# Substitutions in a three-helix minibinder against calmodulin

The target is calmodulin from Macrostomum lignano: MKINQNLMDALKISDEELEELKEAFAIFDQDKSGFIEPQELRHILQVLGQNPTKAEIDSIIAEADVIVIDGKIDFNEFARIMKSNYKFKSASEMDNELMSAFQVFDRDSNGYISRQELEFVLTSIGERLTSEEVDEMFRFADTNEDGRISYKEFVVLFNHSFKGSFA

The starting binder has 69 residues: SRAREFREQLERYAEEAKREPSRDPLVKLMFMAAQIYKAIMEAGEPDEELEELFAEAQRALRRLLRALQ

Here is the predicted structure of the unmutated complex.
Amino acid sequence: MKINQNLMDALKISDEELEELKEAFAIFDQDKSGFIEPQELRHILQVLGQNPTKAEIDSIIAEADVIVIDGKIDFNEFARIMKSNYKFKSASEMDNELMSAFQVFDRDSNGYISRQELEFVLTSIGERLTSEEVDEMFRFADTNEDGRISYKEFVVLFNHSFKGSFA
Amino acid sequence: SRAREFREQLERYAEEAKREPSRDPLVKLMFMAAQIYKAIMEAGEPDEELEELFAEAQRALRRLLRALQ
């Protein structure tokens, strides 16, 4: 696998992102040719814990098909597609976004989301939800049925769904 | 743009919610709503696009809740 470091720097790919991309590519480059087929991008995104729409997958594969060499792409082309076309995020970056979202709901900074805090956010502006709708949201999100949601549970659930790495 | 990124993410999670109504897309849509609300509060001036995106997130949550019952 030949890596163009000047390209990685230009794409603003962090060392963490680079290692994640290298590991995912290697899973599908089993013959160590340095190339993968564009169709593998769907599975690579799953390994990276991403949740693309069908439209995003189709767009990424279409971009890869434009740049293929003998029907395949190398790591540098893969990295460009992931960062520029898909806007790939590292596991630590996703964890920070999860925490930021929870802080909006946890106005008292007590590590839990209560109905009152959730209702405040969702009913204050826009197409405001009813109290019944907020109650139903809370019931489905409250996995331990204590009338609150700890954001540690929420973060674990979210990362599991994305298959994101967090060591 | 920030609004463009939110729109792309919201479309992603809303489509997941239609495909497989479950707790996972509910959690993701709650995140989207929270992130958009925070962006509205931080903008310092009214932002019609962010406000429309927040309303769209609320609509997606409502649709998913009905599918889950």

The binder's second helix lies across a hydrophobic target surface that includes Ala101, Phe105, Met137, Phe140, Phe154 and Phe158. Its third helix follows the target from Val121 through the Ile125–Leu129 loop to Glu133, while its first reaches target Asn51 and Glu56. All structures and binding outcomes here are computed, not measured. Each mutant is built on the running best and compared with it.

## 1. F31Y

Binder Phe31, in helix 2, sits among target Leu98, Ala101, Phe102, Phe154 and Phe158. F31Y is expected to raise affinity, and it becomes the running best. The tyrosine gives up Phe102 and Phe154 but hydrogen-bonds to target Glu97. The position probably suits a hydrophobic ring with a polar tip.

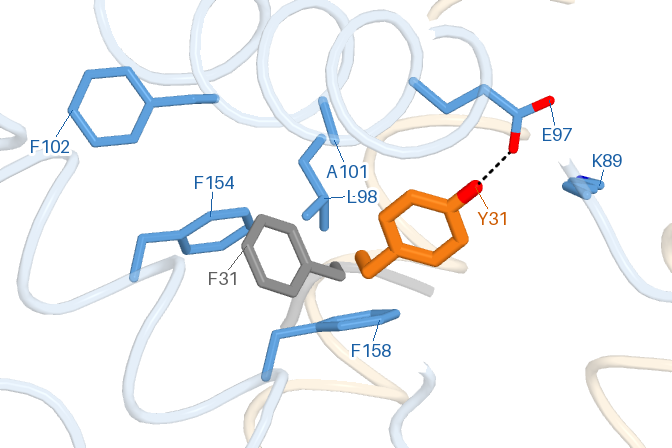
F31Y near target Glu97, Leu98 and Phe158, with the old side chain gray, the new one orange and target residues blue. Throughout, dashed lines are the polar contacts of just the one model drawn; some don't hold up in repeat predictions, and the text doesn't count them.

## 2. R12G, Y13D, L26N and L68H

Binder Arg12 pairs with target Glu56, Tyr13 grazes target Phe158, and Leu26 and Leu68 both cover target Phe140, with Leu26 also reaching Met137. The substitutions are predicted to weaken binding severely. No reliable pose emerges. Replacing both leucines with polar residues is a plausible cause, though the four changes cannot be separated.

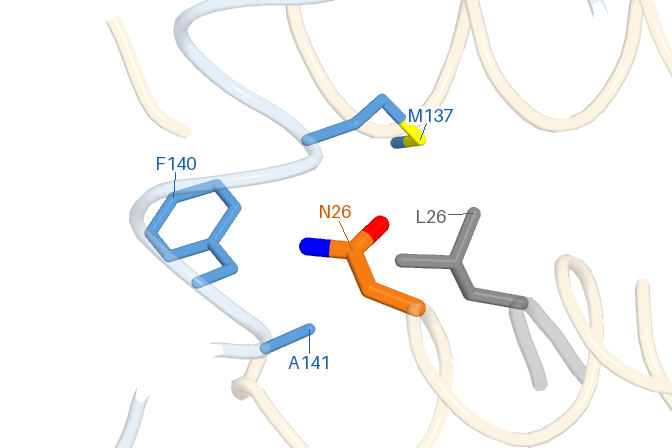
L26N beside target Met137, Phe140 and Ala141.

## 3. R12E, F54M and Q69K

Besides Arg12, these alter binder Phe54, which rests on target Val121 and Ile125, and terminal Gln69, which brushes target Glu136. Predicted binding strength shrinks. Lys69 pairs with Glu136, but Glu12 finds no stable partner, Met54 makes only glancing contact, and binder Tyr31 loses target Glu97. The new salt bridge apparently cannot cover these losses.

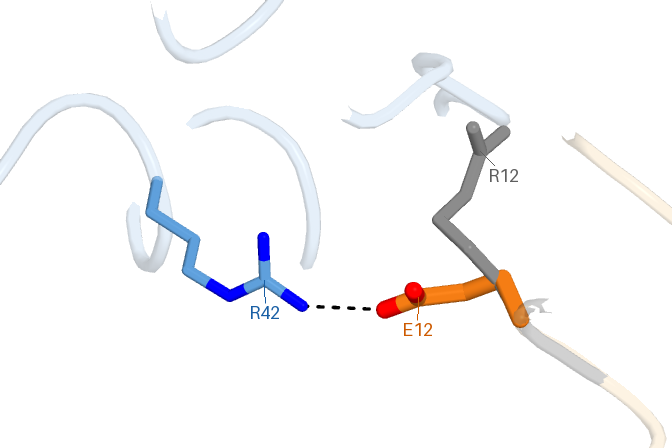
R12E with target Arg42, the old binder overlaid on the new pose.

## 4. R12H, E16Y and K38M

Binder Arg12 has its salt bridge, Glu16 has no lasting partner in the running best, and Lys38 hydrogen-bonds to target Ser100 while lying against Val104. The set is likely detrimental to binding. His12 reaches target Asn51 and Thr53, Tyr16 finds target Phe162, and Met38 keeps Val104. The vanished polar links to Glu56 and Ser100 may outweigh these additions.

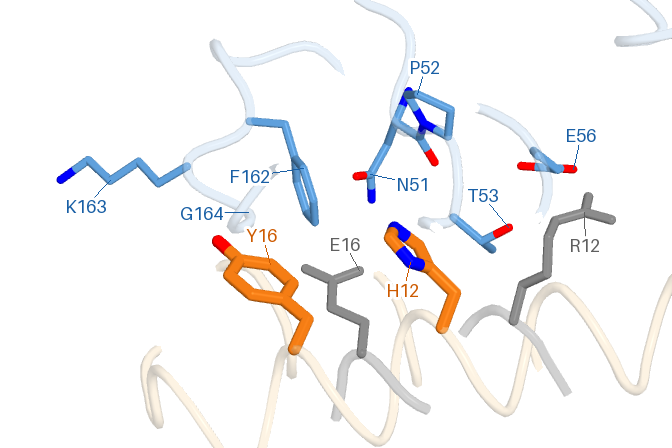
R12H and E16Y near target Asn51, Thr53, Glu56 and Phe162.

## 5. R12L, R19M, Y31K and F54W

Binder Arg19 makes no consistent contact, whereas Arg12, Tyr31 and Phe54 engage target Glu56, Glu97 and Val121, respectively. The predicted outcome is a large loss. Leu12 touches target Thr53, and Trp54 extends along the target's Ile125 loop. Lys31, despite its charge, does not pair with Glu97 and also loses target Ala101, so the missing ring is one suspect.

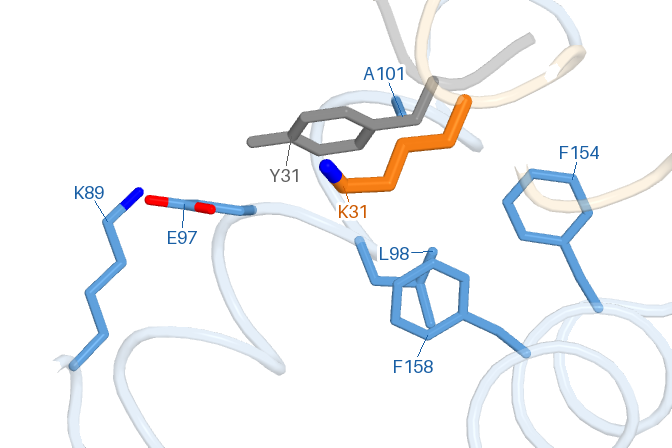
Y31K among target Glu97, Leu98, Ala101 and Phe158.

## 6. V27I

Binder Val27, in helix 2, nestles against target Phe154, Leu157 and Phe158. Adding a methylene with V27I yields a predicted drop in binding. Isoleucine keeps all three partners and adds target Ala141, so the contacts do not explain the result.

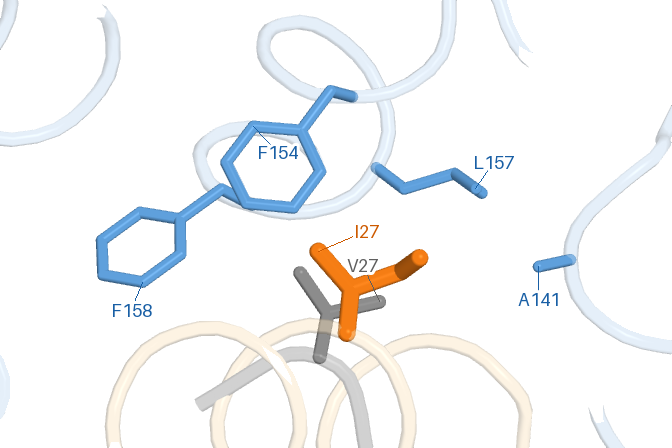
V27I beside target Ala141, Phe154, Leu157 and Phe158.

## 7. F54N

Binder Phe54, in helix 3, covers target Val121 and Ile125. F54N is expected to lower affinity sharply, and the complex can no longer be modelled with confidence. Here the substitution stands alone. A small polar amide probably cannot shield these aliphatic side chains as the phenyl ring does.

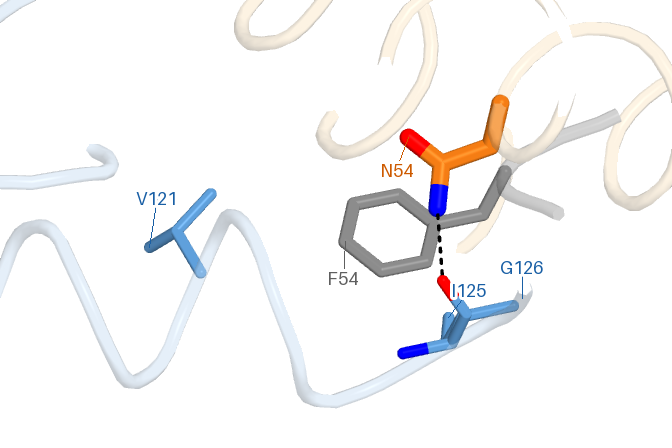
F54N next to target Val121, Ile125 and Gly126.

## 8. D24R, Y37F, Q58R and L61F

Binder Asp24 hydrogen-bonds to target His160, Tyr37 to target Arg107, and Gln58 to the target backbone at Leu122, Ile125 and Glu127; binder Leu61 touches target Met137. Binding is predicted to weaken greatly. Arg24 and Phe37 lose those hydrogen bonds, Arg58 loses the one to Leu122 and its close fit against the loop, and Phe61 gains Leu122. Glutamine's compact amide may suit this backbone better than a long, charged side chain.

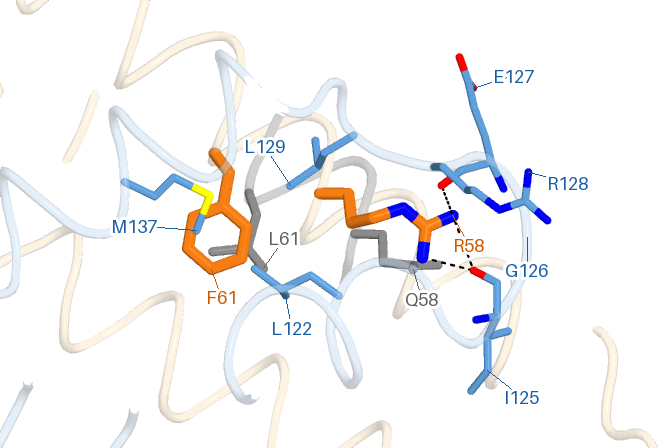
Q58R and L61F near target Leu122, Ile125, Glu127 and Met137.

## 9. K28R, M30F and Y31H

In helix 2, binder Lys28 lies against target Phe158, Met30 against target Met137, and Tyr31 spans target Glu97, Leu98, Ala101 and Phe158. Predicted binding strength falls steeply. Phe30 adds target Phe105, Leu118 and Phe154, but Arg28 merely skims target Ser161 and His31 retains only Phe158. The bulkier residue 30 may displace its neighbours, or histidine may be too short and polar.

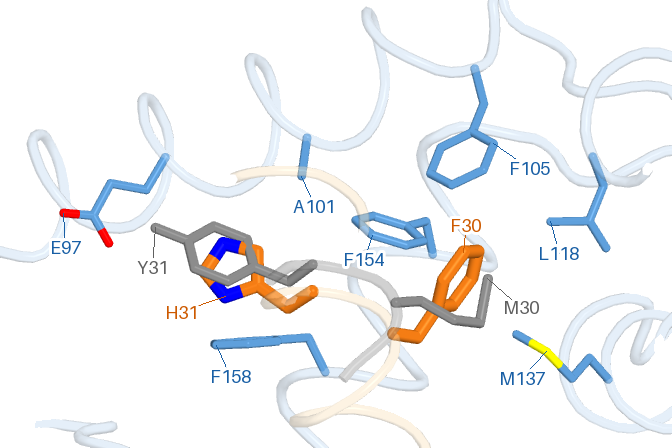
M30F and Y31H among target Glu97, Phe105, Met137 and Phe158.

## 10. Y31W, F54L and Q58R

These replace the binder's tyrosine beside target Glu97, its phenylalanine over target Val121 and Ile125, and the glutamine that grips the target's loop backbone. The combination is likely very detrimental to binding. With no trustworthy pose to inspect, blame cannot be assigned, although both helices 2 and 3 are disturbed at once.

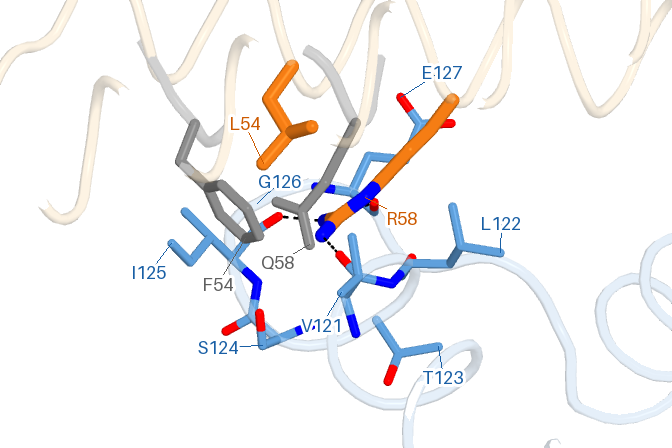
Q58R and F54L beside target Val121, Leu122, Ile125 and Glu127.

## 11. Y13F, A34T and L65Y

Binder Tyr13 lightly contacts target Phe158, Ala34 fits against target Ala101, Val104 and Phe105, and Leu65 meets target Glu133, Glu136 and Met137. The predicted outcome is a wash, and the running best stands. The pose shifts: Thr34 touches Phe105 and target Val121, Tyr65 hydrogen-bonds to Glu136, Phe13 disengages, and binder Arg12 loses its salt bridge. Gains and losses seem to cancel.

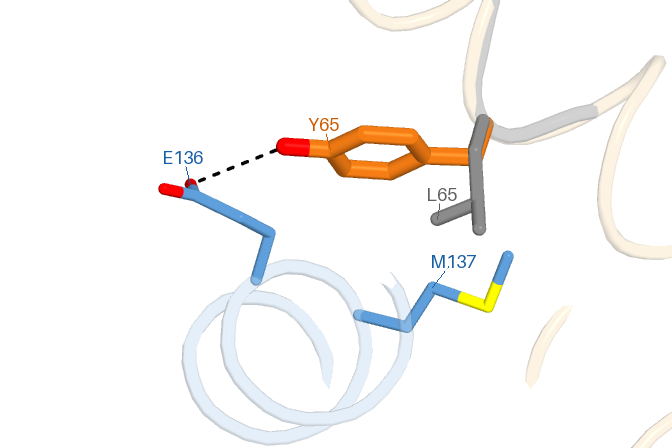
L65Y with target Glu136 and Met137, the old binder overlaid on the new pose.

## 12. V27Y

This puts a large ring in place of binder Val27, against target Phe154, Leu157 and Phe158. V27Y leaves predicted binding about level and is not kept. Tyrosine trades Phe158 for target Ala141, hydrogen-bonding to its backbone. Since this much larger residue is tolerated, bulk alone is unlikely to explain the result with isoleucine.

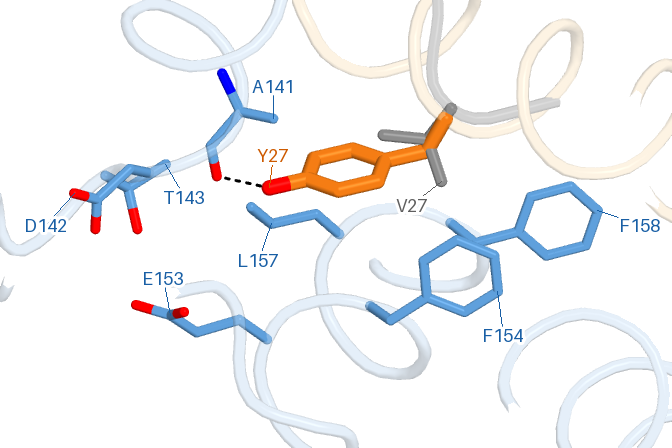
V27Y near target Ala141, Phe154, Leu157 and Phe158.

## 13. Q9R, D24Y, K28R and L65M

Binder Gln9 has no regular partner, Asp24 bonds to target His160, Lys28 touches target Phe158, and Leu65 lies by target Glu133, Glu136 and Met137. The substitutions are expected to raise affinity, and all four enter the running best.

Arg9 pairs with target Glu97, though close to target Lys89. Tyr24 covers target Leu157 and His160, Arg28 hydrogen-bonds to the backbone of Phe158 and His160, and Met65 keeps Glu136 and Met137. A firmer hold on the target's C-terminal segment may contribute, but no substitution is isolated.

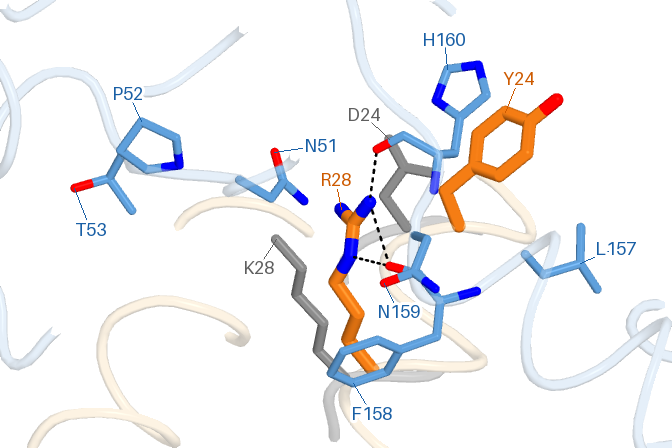
K28R and D24Y near target Asn51, Leu157, Phe158 and His160.

## 14. R23V, R28K and R62K

These binder arginines all bond to target backbone: Arg23 at Phe140, Arg28 at Phe158 and His160, and Arg62 at Arg128. Arg62 also pairs with target Glu133. Binding is predicted to be roughly unchanged, so the arginines stay. Val23 and Lys28 keep nonpolar contact without the hydrogen bonds, and Lys62 keeps its backbone bond without the salt bridge. The lost interactions appear dispensable, which cautions against crediting Arg28 for the preceding gain.

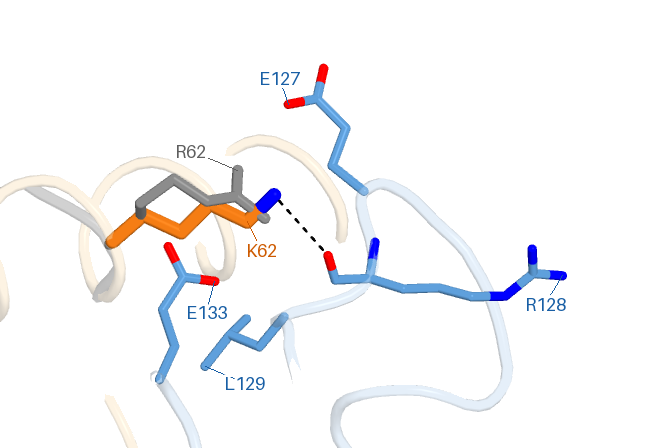
R62K beside target Glu127, Arg128, Leu129 and Glu133.

## 15. R12V, R28P and Y37H

Binder Arg12 contacts target Thr53 and Glu56, Arg28 bonds to the target's C-terminal backbone, and Tyr37 lies over target Val104, Val121 and Ile125. Predicted binding strength declines. Val12 keeps only Thr53, Pro28 forms no hydrogen bonds, and His37 retains the tyrosine's neighbours. Proline may strain helix 2, and histidine offers that patch less hydrophobic surface.

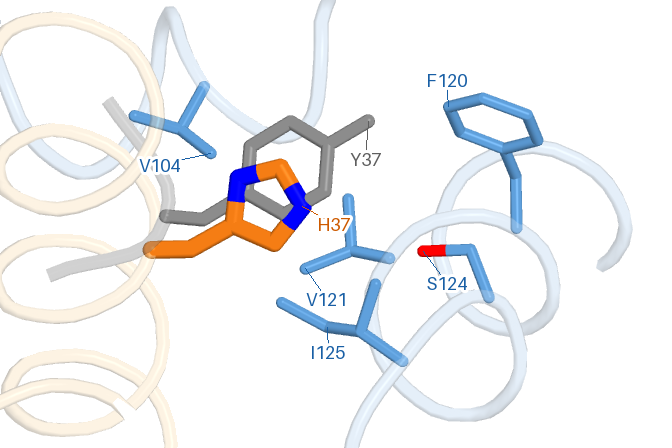
Y37H near target Val104, Val121 and Ile125.

## 16. R12V, P25M and A57S

Binder Arg12 again starts beside target Thr53 and Glu56, while Pro25 and Ala57 make no persistent target contact. The set is likely beneficial for binding, and all three are carried forward.

Val12 settles against target Pro52, Thr53, Lys54 and Ile57. Binder Arg9 moves from target Glu97 to Asn51 and also pairs with Glu56. Met25 just grazes target Gln46, and Ser57 stays out of contact. Helix 1 seems better seated, but R12V also appeared in the preceding mutant, so any benefit probably depends on its companions.

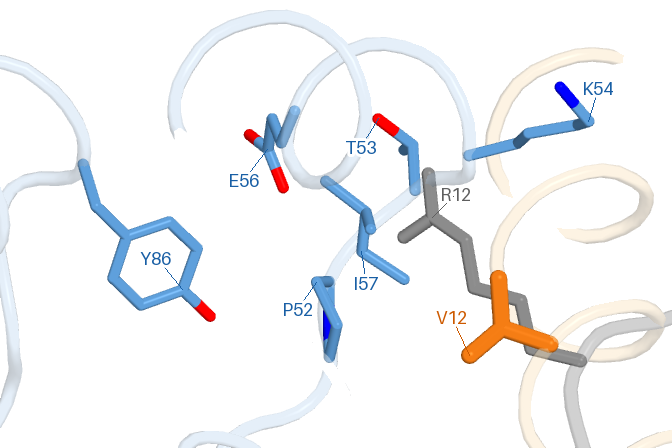
R12V among target Pro52, Thr53, Lys54, Glu56 and Ile57.

## 17. Y31M

Binder Tyr31 still hydrogen-bonds to target Glu97 and touches Leu98, Ala101 and Phe158. The predicted outcome for Y31M is a loss. Methionine keeps only Ala101 and Phe158. Together with F31Y, this suggests that hydrophobicity alone falls short of a rigid ring carrying a hydroxyl to Glu97.

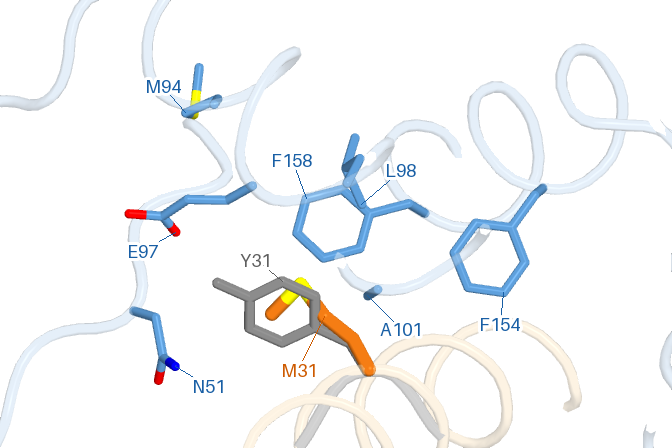
Y31M among target Glu97, Leu98, Ala101 and Phe158.

## 18. Y13R, Y24H and L26P

Binder Tyr13 bonds to the backbone of target Gln50 and touches Asn51 and Phe158. Binder Tyr24 covers target Leu157 and His160, and Leu26 meets target Met137 and Phe140. Predicted binding is about the same, and the substitutions are not retained. Arg13 preserves the Gln50 bond, His24 keeps His160, and Pro26 keeps Phe140. Proline may be tolerated because it sits near the start of helix 2.

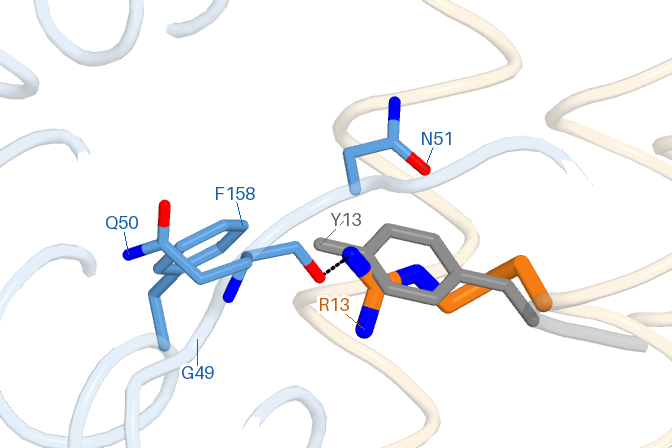
Y13R near target Gly49, Gln50, Asn51 and Phe158.

## What this target wants

The best design is mutant 16, carrying Q9R, R12V, D24Y, P25M, K28R, F31Y, A57S and L65M. Its interface is confidently modelled, and it is predicted to bind far better than the starting binder.

Its sequence is: SRAREFRERLEVYAEEAKREPSRYMLVRLMYMAAQIYKAIMEAGEPDEELEELFAESQRALRRLMRALQ

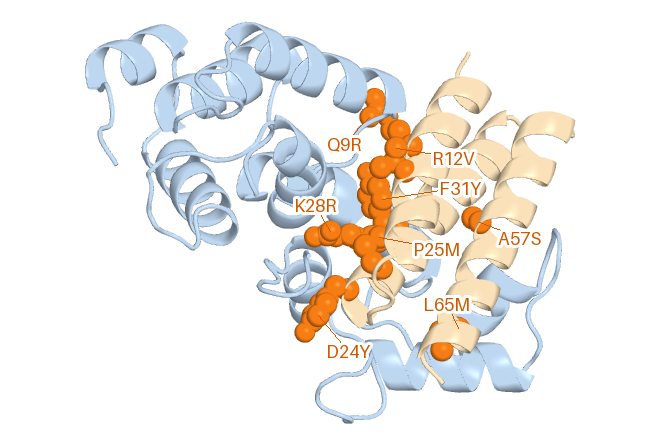
The whole final complex, with the target pale blue, the binder pale orange and side chains that differ from the start as orange spheres.

The predictions favor a hydrophobic binder face with well-placed polar groups. The clearest preferences, from single substitutions, are tyrosine at binder position 31, joining the target's Leu98–Phe158 surface to Glu97, and a large hydrophobe at 54, with phenylalanine the best seen, over target Val121 and Ile125. At binder position 27, valine or tyrosine does better than isoleucine.

Combined substitutions give softer evidence for keeping binder Gln58 against the target's loop backbone, Met30 and Tyr37 on their hydrophobic patches, and nonpolar residues at 26 and 68 over target Phe140. Binder Arg9 and Val12 suit the target's Asn51–Ile57 stretch in the final design, while the arginines at 23, 28 and 62 look negotiable.

The predictions argue against a small polar residue at binder position 54, removing the phenol at 31 and, more tentatively, arginine at 58 or proline at 28. Extra contacts alone are a poor guide to predicted affinity.